User: I have a bacterial toxin and an 88-residue minibinder. How does the starting design sit on this target?

Toxin: MKSKIIYRFDPEKNTLLINKRGISFEEIISILEATGPIDVISHPNIKKYPKQEMYVIEIDSYIYLVPFVREKNSIFLKTVFPSRKATKKYLSEVIKYV

Starting binder: MSRLSFPELTRREIRRALRRVYREIERRAGDTPEGQRILAILRRAIRDPDAVSSQDADILIDALEDVGDLDDDVLDDDELESVALYLV

Co-folded model of the target and the binder:
């Protein structure tokens, strides 16, 4: 692998997300590699998840949060879920400037 | 960035919110096999929200979304997402 970011995830989690939410980590990675995230924010539960971050990603006019942990040479994607609050904030801002 | 924030809920507040979701799922779907599965996961999460497995957390997030979509009085958007973020 050349200087490309390596993304890792749990395959059993990926299967669950596909079955429950119709979204795969492969789809998320494709977006991250093509355009990058809209934003990167800190996980609000600093006590339980210090230094954990979340990607902000748009899919079909809806915002998803993707919690991840940085590893030495990779990024481990933990899950992906929709956010109504982030959709209201980022879709309003994105539409204005796109 | 500073505009997007989620209230940090205490463990006690998380448990209280999960109990509200439990009652709603029990009322709507307590007689179904899927409802019973979700209720079992909720009972474990209410007992110890810090010990919820990653797989159970994602199942609970779907249940939180379903409840939040149908009745904002059970969970508002801030509460729903703060509980979800506590679990993952």
């Amino acid at each position: 692998m050349k200087s490309k970011i390596i993304y890792r995830f749990d395959p059993e989690k990926n299967t669950l997300l596909i079955n429950k939410r119709g979204i795969s980590f492969e789809e998320i990675i494709s977006i991250l590699e093509a355009t990058g995230p809209i934003d990167v924010i800190s996980h609000p539960n600093i006590k339980k998840y210090p230094k954990q971050e979340m990607y902000v990603i748009e899919i079909d006019s809806y915002i998803y949060l993707v919690p991840f942990v940085r590893e030495k040479n990779s990024i481990f994607l933990k899950t992906v879920f929709p956010s109504r609050k982030a959709t209201k904030k980022y879709l309003s801002e994105v539409i204005k400037y796109v | 960035m500073s505009r997007l924030s989620f209230p940090e809920l205490t463990r006690r507040e998380i448990r209280r919110a999960l109990r509200r979701v439990y009652r709603e799922i029990e009322r709507r779907a307590g007689d179904t096999p899927e409802g019973q599965r979700i209720l079992a996961i909720l009972r474990r999460a209410i007992r110890d929200p810090d010990a919820v497995s990653s797989q159970d957390a994602d199942i609970l997030i779907d249940a939180l979304e379903d409840v939040g979509d149908l009745d904002d009085d059970v969970l508002d958007d801030d509460e729903l997402e703060s509980v979800a973020l506590y679990l993952v």

Model: All structures and outcomes here are computed predictions; none is measured. The binder's opening loop lies against the toxin's Leu65, Lys85 and Ala86. Its third and fourth helices offer acidic side chains to the toxin's Lys13, Arg21, Arg84, Lys85 and Lys88, while binder Leu85 nestles among the toxin's His43, Pro44, Met54 and Phe81. This design is the parent sequence until a variant betters it.

User: What happens if the binder takes Glu34→Tyr + Asp58→Ala?

Model: Glu34 forms a salt bridge with the toxin's Lys20, and Asp58 pairs with its Lys13 and Arg21 and hydrogen-bonds to Thr79. The modelled interface deteriorates sharply, with no reliable placement of the binder. Removing acids from this basic patch is the likely cause.

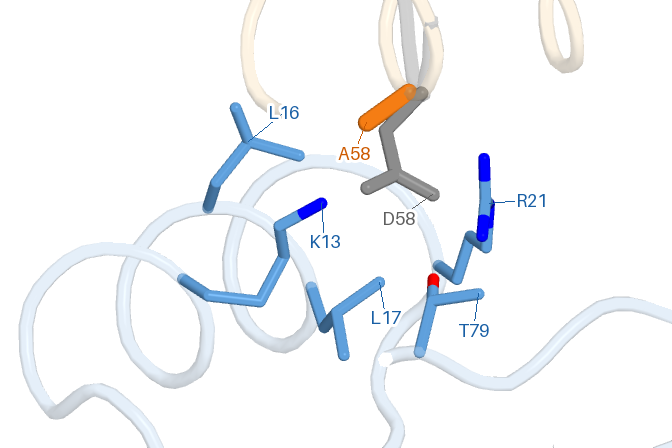
Asp58→Ala overlaid on the parent's pose near toxin Lys13, Arg21 and Thr79, with the old side chain gray, the new one orange and toxin residues blue. These views use one predicted model apiece and draw its polar contacts as dashes; the text counts only contacts that most of the models share.

User: And Ser54→Asp + Leu87→Ala?

Model: Ser54, in the third helix, hydrogen-bonds to the toxin's Lys13; Leu87, in the fourth, grazes its Tyr49. The modelled interface deteriorates and the pose becomes uncertain. An acid beside a lysine looks attractive, but serine's geometry may matter more, or the cost may lie with Leu87.

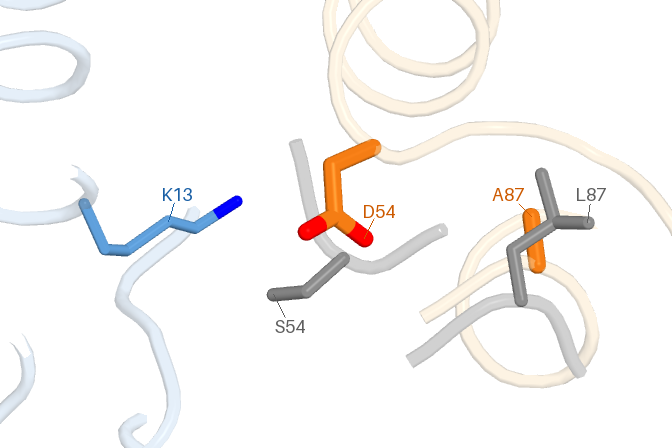
Ser54→Asp + Leu87→Ala, with toxin Lys13.

User: What about Asp78→Trp + Val88→Tyr?

Model: Asp78 pairs with the toxin's Lys85, and the terminal Val88 brushes its Tyr49, Thr79 and Phe81, among others. This variant's modelled interface deteriorates, leaving no trustworthy pose. It gives up a salt bridge, and the rings may crowd their surroundings.

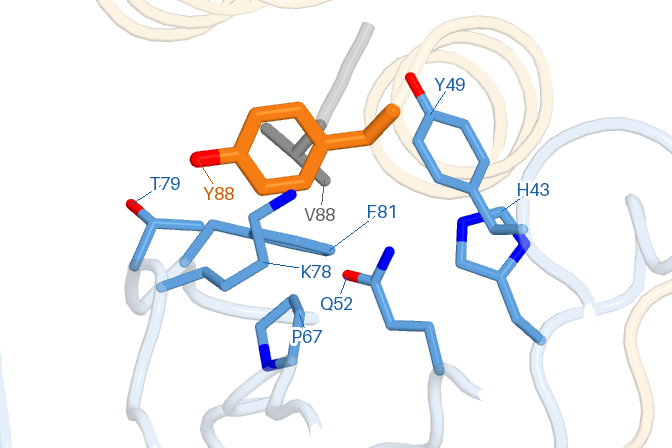
Val88→Tyr among toxin Tyr49, Gln52, Thr79 and Phe81.

User: How does Asp77→Lys + Leu85→Ser fare?

Model: Asp77 lies against the toxin's Arg84 and pairs with its Lys88, while Leu85 fills the patch by toxin Met54 and Phe81. The modelled interface deteriorates, and placement is doubtful. Lysine probably meets repulsion, and serine would leave nonpolar surface uncovered.

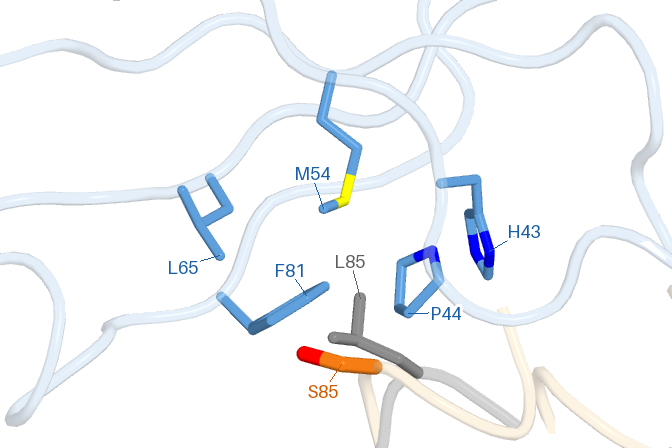
Leu85→Ser beside toxin His43, Pro44, Met54 and Phe81.

User: And Arg3→Gln + Pro49→Trp?

Model: Both are peripheral loop residues, Arg3 skimming the toxin's Lys89 and Pro49 its Lys48. The modelled interface deteriorates and no clear pose emerges. Such faint contacts do not explain it, though proline might help shape its loop.

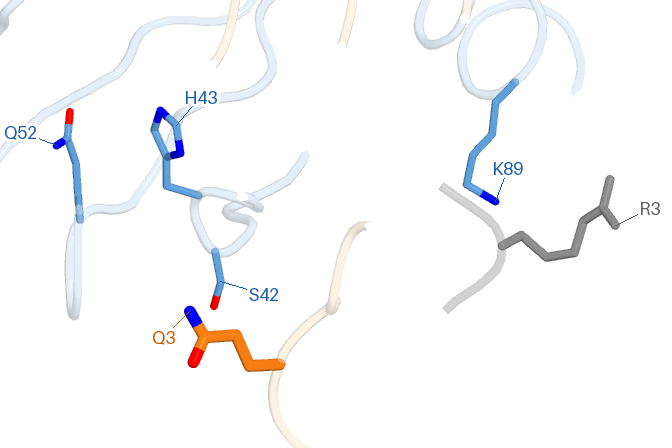
Arg3→Gln overlaid on the parent's pose, with toxin Lys89.

User: What does Asp50→Gly + Tyr86→Leu do?

Model: Asp50 forms a salt bridge with the toxin's Lys48, and Tyr86 makes backbone hydrogen bonds with its Lys48 and Tyr49. Here the modelled interface deteriorates, without a dependable pose. Losing both the charge and the ring may loosen the hold on that toxin loop.

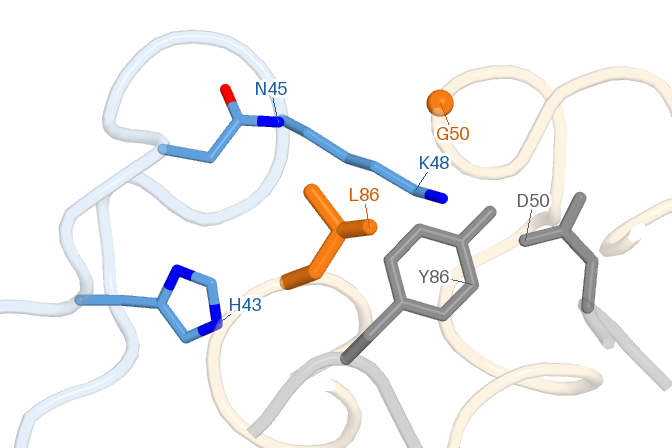
Asp50→Gly + Tyr86→Leu near toxin His43, Asn45 and Lys48.

User: What about Asp77→Lys + Leu85→Met?

Model: Asp77 faces the toxin's Arg84 and Lys88, and Leu85 its nonpolar patch. The modelled interface deteriorates, with the pose unresolved. Keeping position 85 hydrophobic does not rescue the charge reversal, which casts suspicion on Lys77 without clearing methionine.

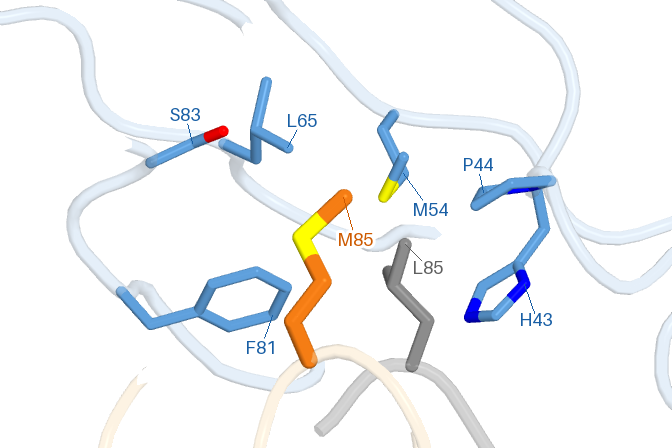
Leu85→Met beside toxin His43, Pro44, Met54 and Phe81.

User: And Asp69→Trp + Leu87→Ile?

Model: Asp69, in the third helix, pairs with the toxin's Arg84; Leu87 just reaches its Tyr49. With these mutations the modelled interface deteriorates and the binder's position is unclear. The lost salt bridge is a plausible reason, although branched isoleucine could also disturb the helix end.

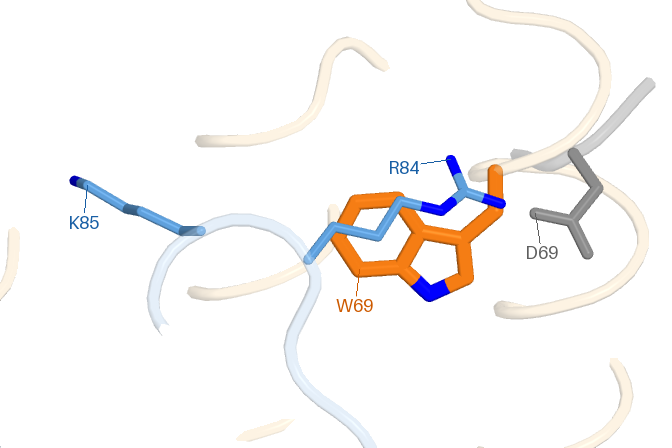
Asp69→Trp overlaid on the parent's pose near toxin Arg84 and Lys85.

User: How about Arg3→Gln + Asp77→Tyr?

Model: Arg3 has only a glancing contact with the toxin's Lys89, whereas Asp77 pairs with its Lys88. The modelled interface deteriorates, yielding no convincing pose. Neither neutral nor positive replacements have helped at 77, suggesting the acid matters, though none appears alone.

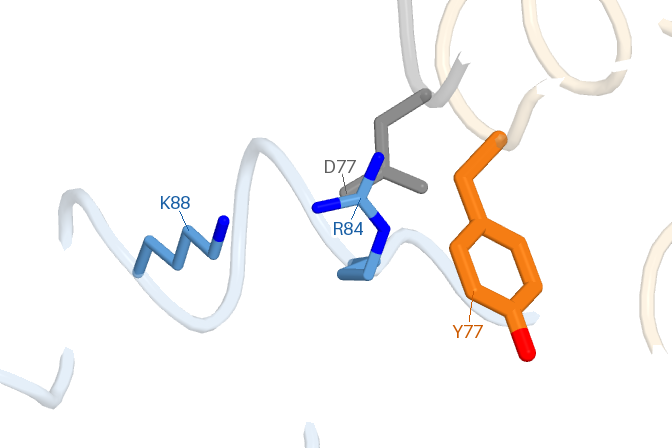
Asp77→Tyr beside toxin Arg84 and Lys88.

User: And Ser54→Lys + Asp78→Ser?

Model: Ser54 bonds to the toxin's Lys13 and Asp78 to its Lys85. The prediction is that the interface deteriorates, its arrangement uncertain. Variants with either charge at 54 lose ground, perhaps because a small neutral residue fits best. Serine at 78, like tryptophan, forfeits the salt bridge.

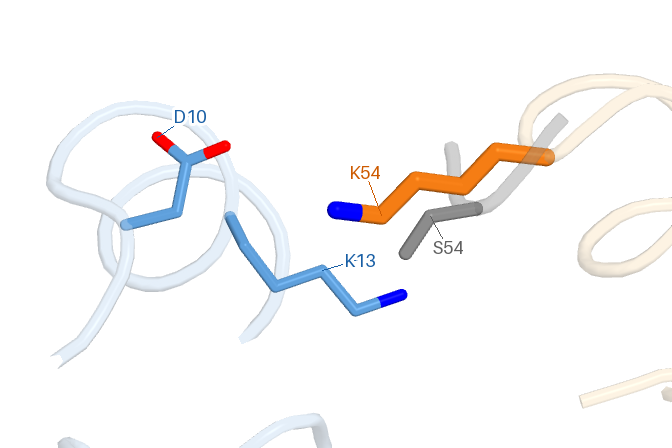
Ser54→Lys near toxin Asp10 and Lys13.

User: What of Tyr86→Val + Leu87→Arg?

Model: Tyr86 makes backbone bonds with the toxin's Lys48 and Tyr49, and Leu87 lightly meets that tyrosine. The modelled interface deteriorates badly, and no pose is credible. Valine suits helices poorly and arginine adds positive charge near toxin Lys48, so either might unsettle this end.

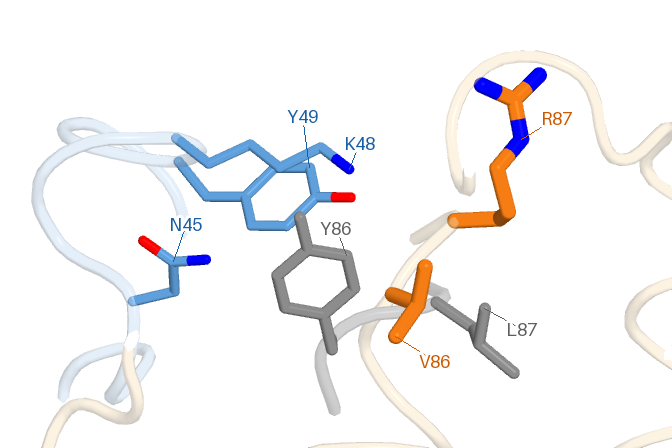
Tyr86→Val + Leu87→Arg near toxin Asn45, Lys48 and Tyr49.

User: And Glu8→Val + Leu80→Gln?

Model: Glu8, in the opening loop, grazes the toxin's Asn45; Leu80, in the fourth helix, has no lasting toxin contact. The modelled interface improves greatly, and this variant becomes the parent sequence.

Val8 rests against the toxin's Pro44 and Asn45, while Gln80 still has no steady partner. Binder Tyr86 now leans on toxin Lys48, losing its backbone bond there, and Val88 gains one to toxin Gln52. Binder Leu4 and Ile61 draw away from toxin Tyr90 and Phe81, respectively. A compact nonpolar group probably suits the proline, but Gln80 could contribute indirectly.

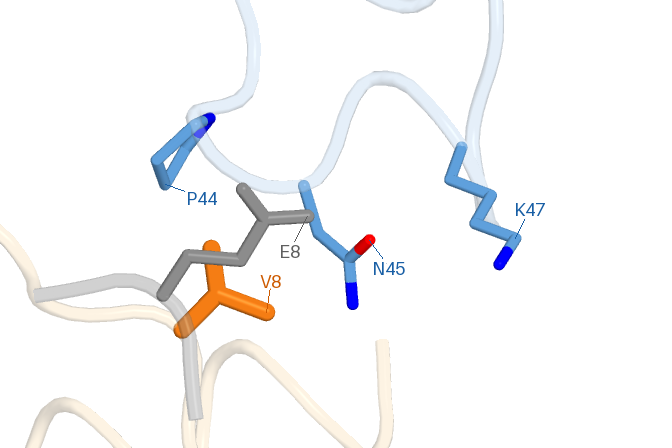
Glu8→Val beside toxin Pro44, Asn45 and Lys47.

User: From that parent, what does Ser2→Gln + Leu4→Trp do?

Model: Ser2 makes a backbone bond with the toxin's Lys89, and Leu4 sits against its Lys85, Ala86 and Lys89. The modelled interface deteriorates markedly. Trp4 keeps those neighbours, but Gln2 only brushes Lys89. Binder Phe6 leaves toxin Lys85, and binder Glu81 loses its bonds to the toxin backbone. The larger ring may displace the loop.

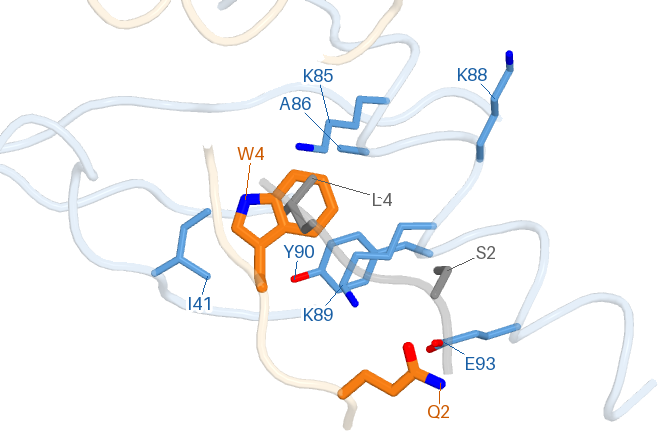
Ser2→Gln + Leu4→Trp near toxin Lys85, Ala86 and Lys89.

User: And Phe6→Trp + Glu81→His?

Model: Phe6 contacts the toxin's Pro44, Leu65 and Lys85. Glu81 hydrogen-bonds to its Ser83 and the backbone of Arg84 and Lys85. The modelled interface deteriorates steeply, with no secure placement. Tryptophan may be too large, and histidine probably cannot replace a carboxylate accepting bonds at the start of a toxin helix.

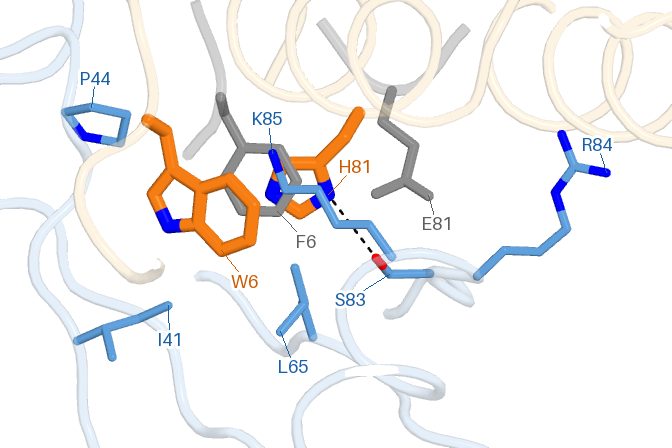
Phe6→Trp + Glu81→His near toxin Pro44, Leu65, Ser83 and Lys85.

User: How does Leu4→Glu + Val88→Leu fare?

Model: Leu4 covers the toxin's Ala86 and adjacent lysines. Val88 now lies against its Thr79 and Phe81, with backbone bonds to Tyr49 and Gln52. A large deterioration of the modelled interface follows, and the pose is unreliable. Position 4 may need leucine's nonpolar shape more than a charge, and 88 may lack room for anything larger.

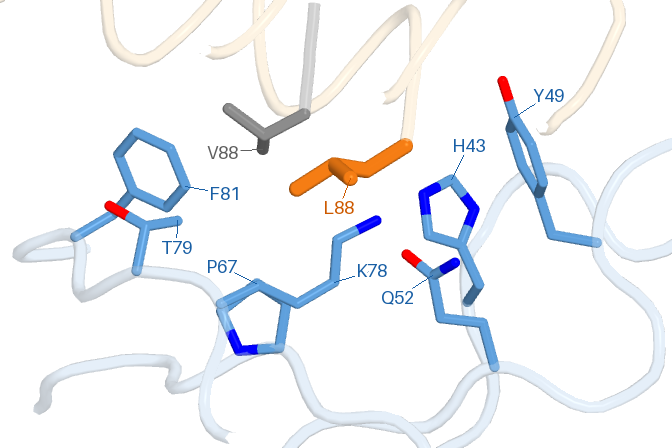
Val88→Leu among toxin Tyr49, Gln52, Thr79 and Phe81.

User: What about Ile61→Asn + Leu87→Ala?

Model: Ile61, in the third helix, skims the toxin's Arg21 and Phe81, and Leu87 makes a backbone bond with its Tyr49. The modelled interface deteriorates severely, leaving the pose in doubt. These contacts explain little; the hydrophobic side chains might support the binder's own fold.

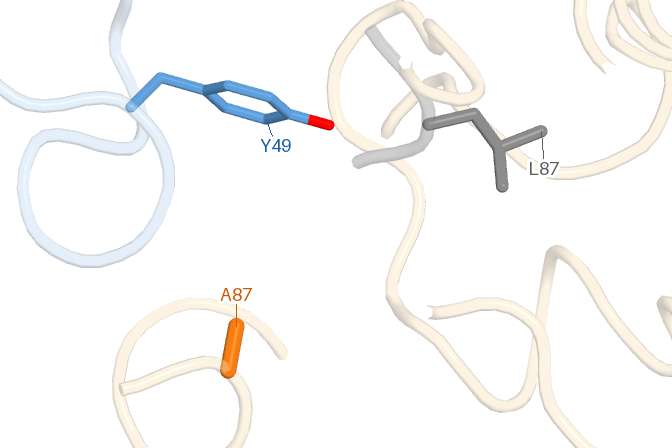
Leu87→Ala overlaid on the parent's pose beside toxin Tyr49.

User: And Gln55→Phe + Glu81→Asp?

Model: Gln55, in the third helix, touches the toxin's Leu16, while Glu81 bonds to its Ser83 and the backbone just beyond. The modelled interface improves, making this the parent sequence.

Phe55 spreads across the toxin's Glu12, Lys13 and Leu16. Asp81 keeps the bonds to toxin Ser83 and the Lys85 backbone, though not the Arg84 backbone. Binder Gln80 now bonds to toxin Arg84, and binder Ile61 and Ala84 meet toxin Phe81. Binder Asp58 sits less snugly on toxin Lys13, and Val88 loses its bond to toxin Gln52. The ring probably buries more surface, and the shorter acid may let the helices settle closer; their shares cannot be separated.

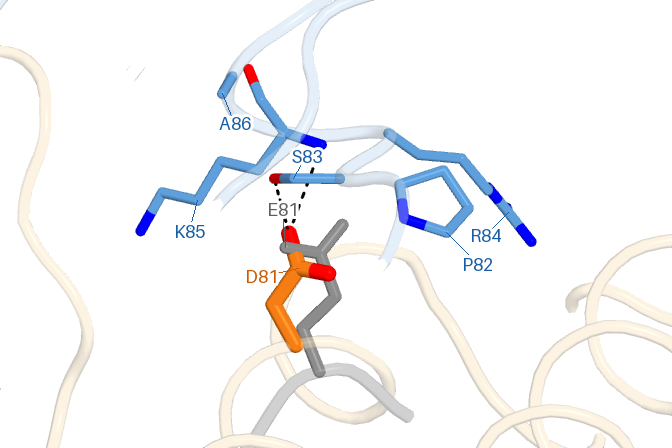
Glu81→Asp beside toxin Ser83, Arg84 and Lys85.

User: What happens with Val8→Phe + Tyr86→Arg?

Model: Val8 rests on the toxin's Pro44 and Asn45; Tyr86 leans on its Lys48 and makes a backbone bond with Tyr49. The modelled interface deteriorates strongly, with no dependable pose. Phenylalanine may overfill valine's place, while arginine, like leucine and valine before it, removes the ring at 86.

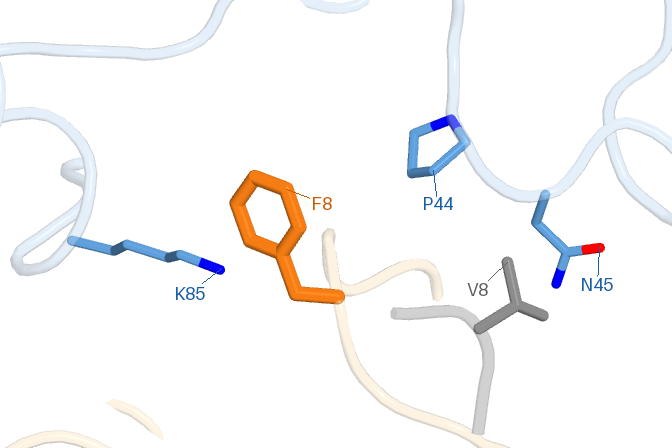
Val8→Phe overlaid on the parent's pose near toxin Pro44, Asn45 and Lys85.

User: Which design is best overall?

Model: The one carrying Glu8→Val + Gln55→Phe + Leu80→Gln + Glu81→Asp. Its modelled interface is confidently predicted and greatly improved over the start.

Final binder: MSRLSFPVLTRREIRRALRRVYREIERRAGDTPEGQRILAILRRAIRDPDAVSSFDADILIDALEDVGDLDDDVLDDDEQDSVALYLV

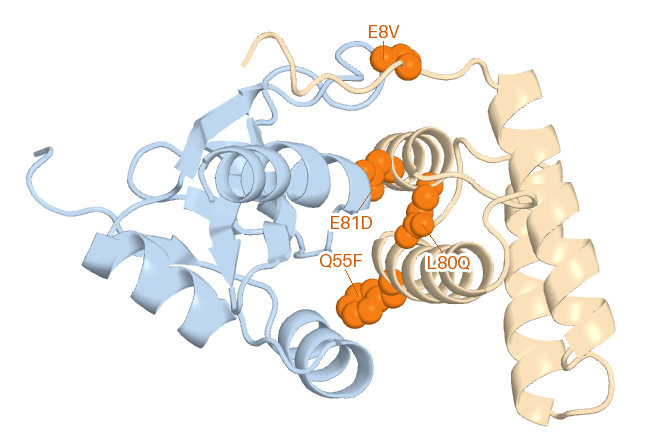
The final complex, with the toxin pale blue, the binder pale orange and side chains that differ from the start as orange spheres.

User: What does this toxin want from a binder?

Model: Since the mutations come in pairs, each position's role is an inference. The predictions favor acids at binder positions 58, 62, 69, 77 and 78, facing the toxin's lysines and arginines, and a carboxylate at 81 beside toxin Ser83. Binder Ser54 and Gln80 add neutral hydrogen bonds.

They also favor well-fitted nonpolar side chains on the binder: Leu4, Phe6 and Val8 in the opening loop, Phe55 over toxin Leu16, and Ile61, Leu85 and Val88 around toxin Phe81, with Tyr86 and Leu87 holding the loop at toxin Lys48 and Tyr49. They weigh against removing or reversing the acids, putting a charge at 4 or 54, replacing the ring at 86, and adding bulk beyond Leu4, Phe6, Val8 or Val88.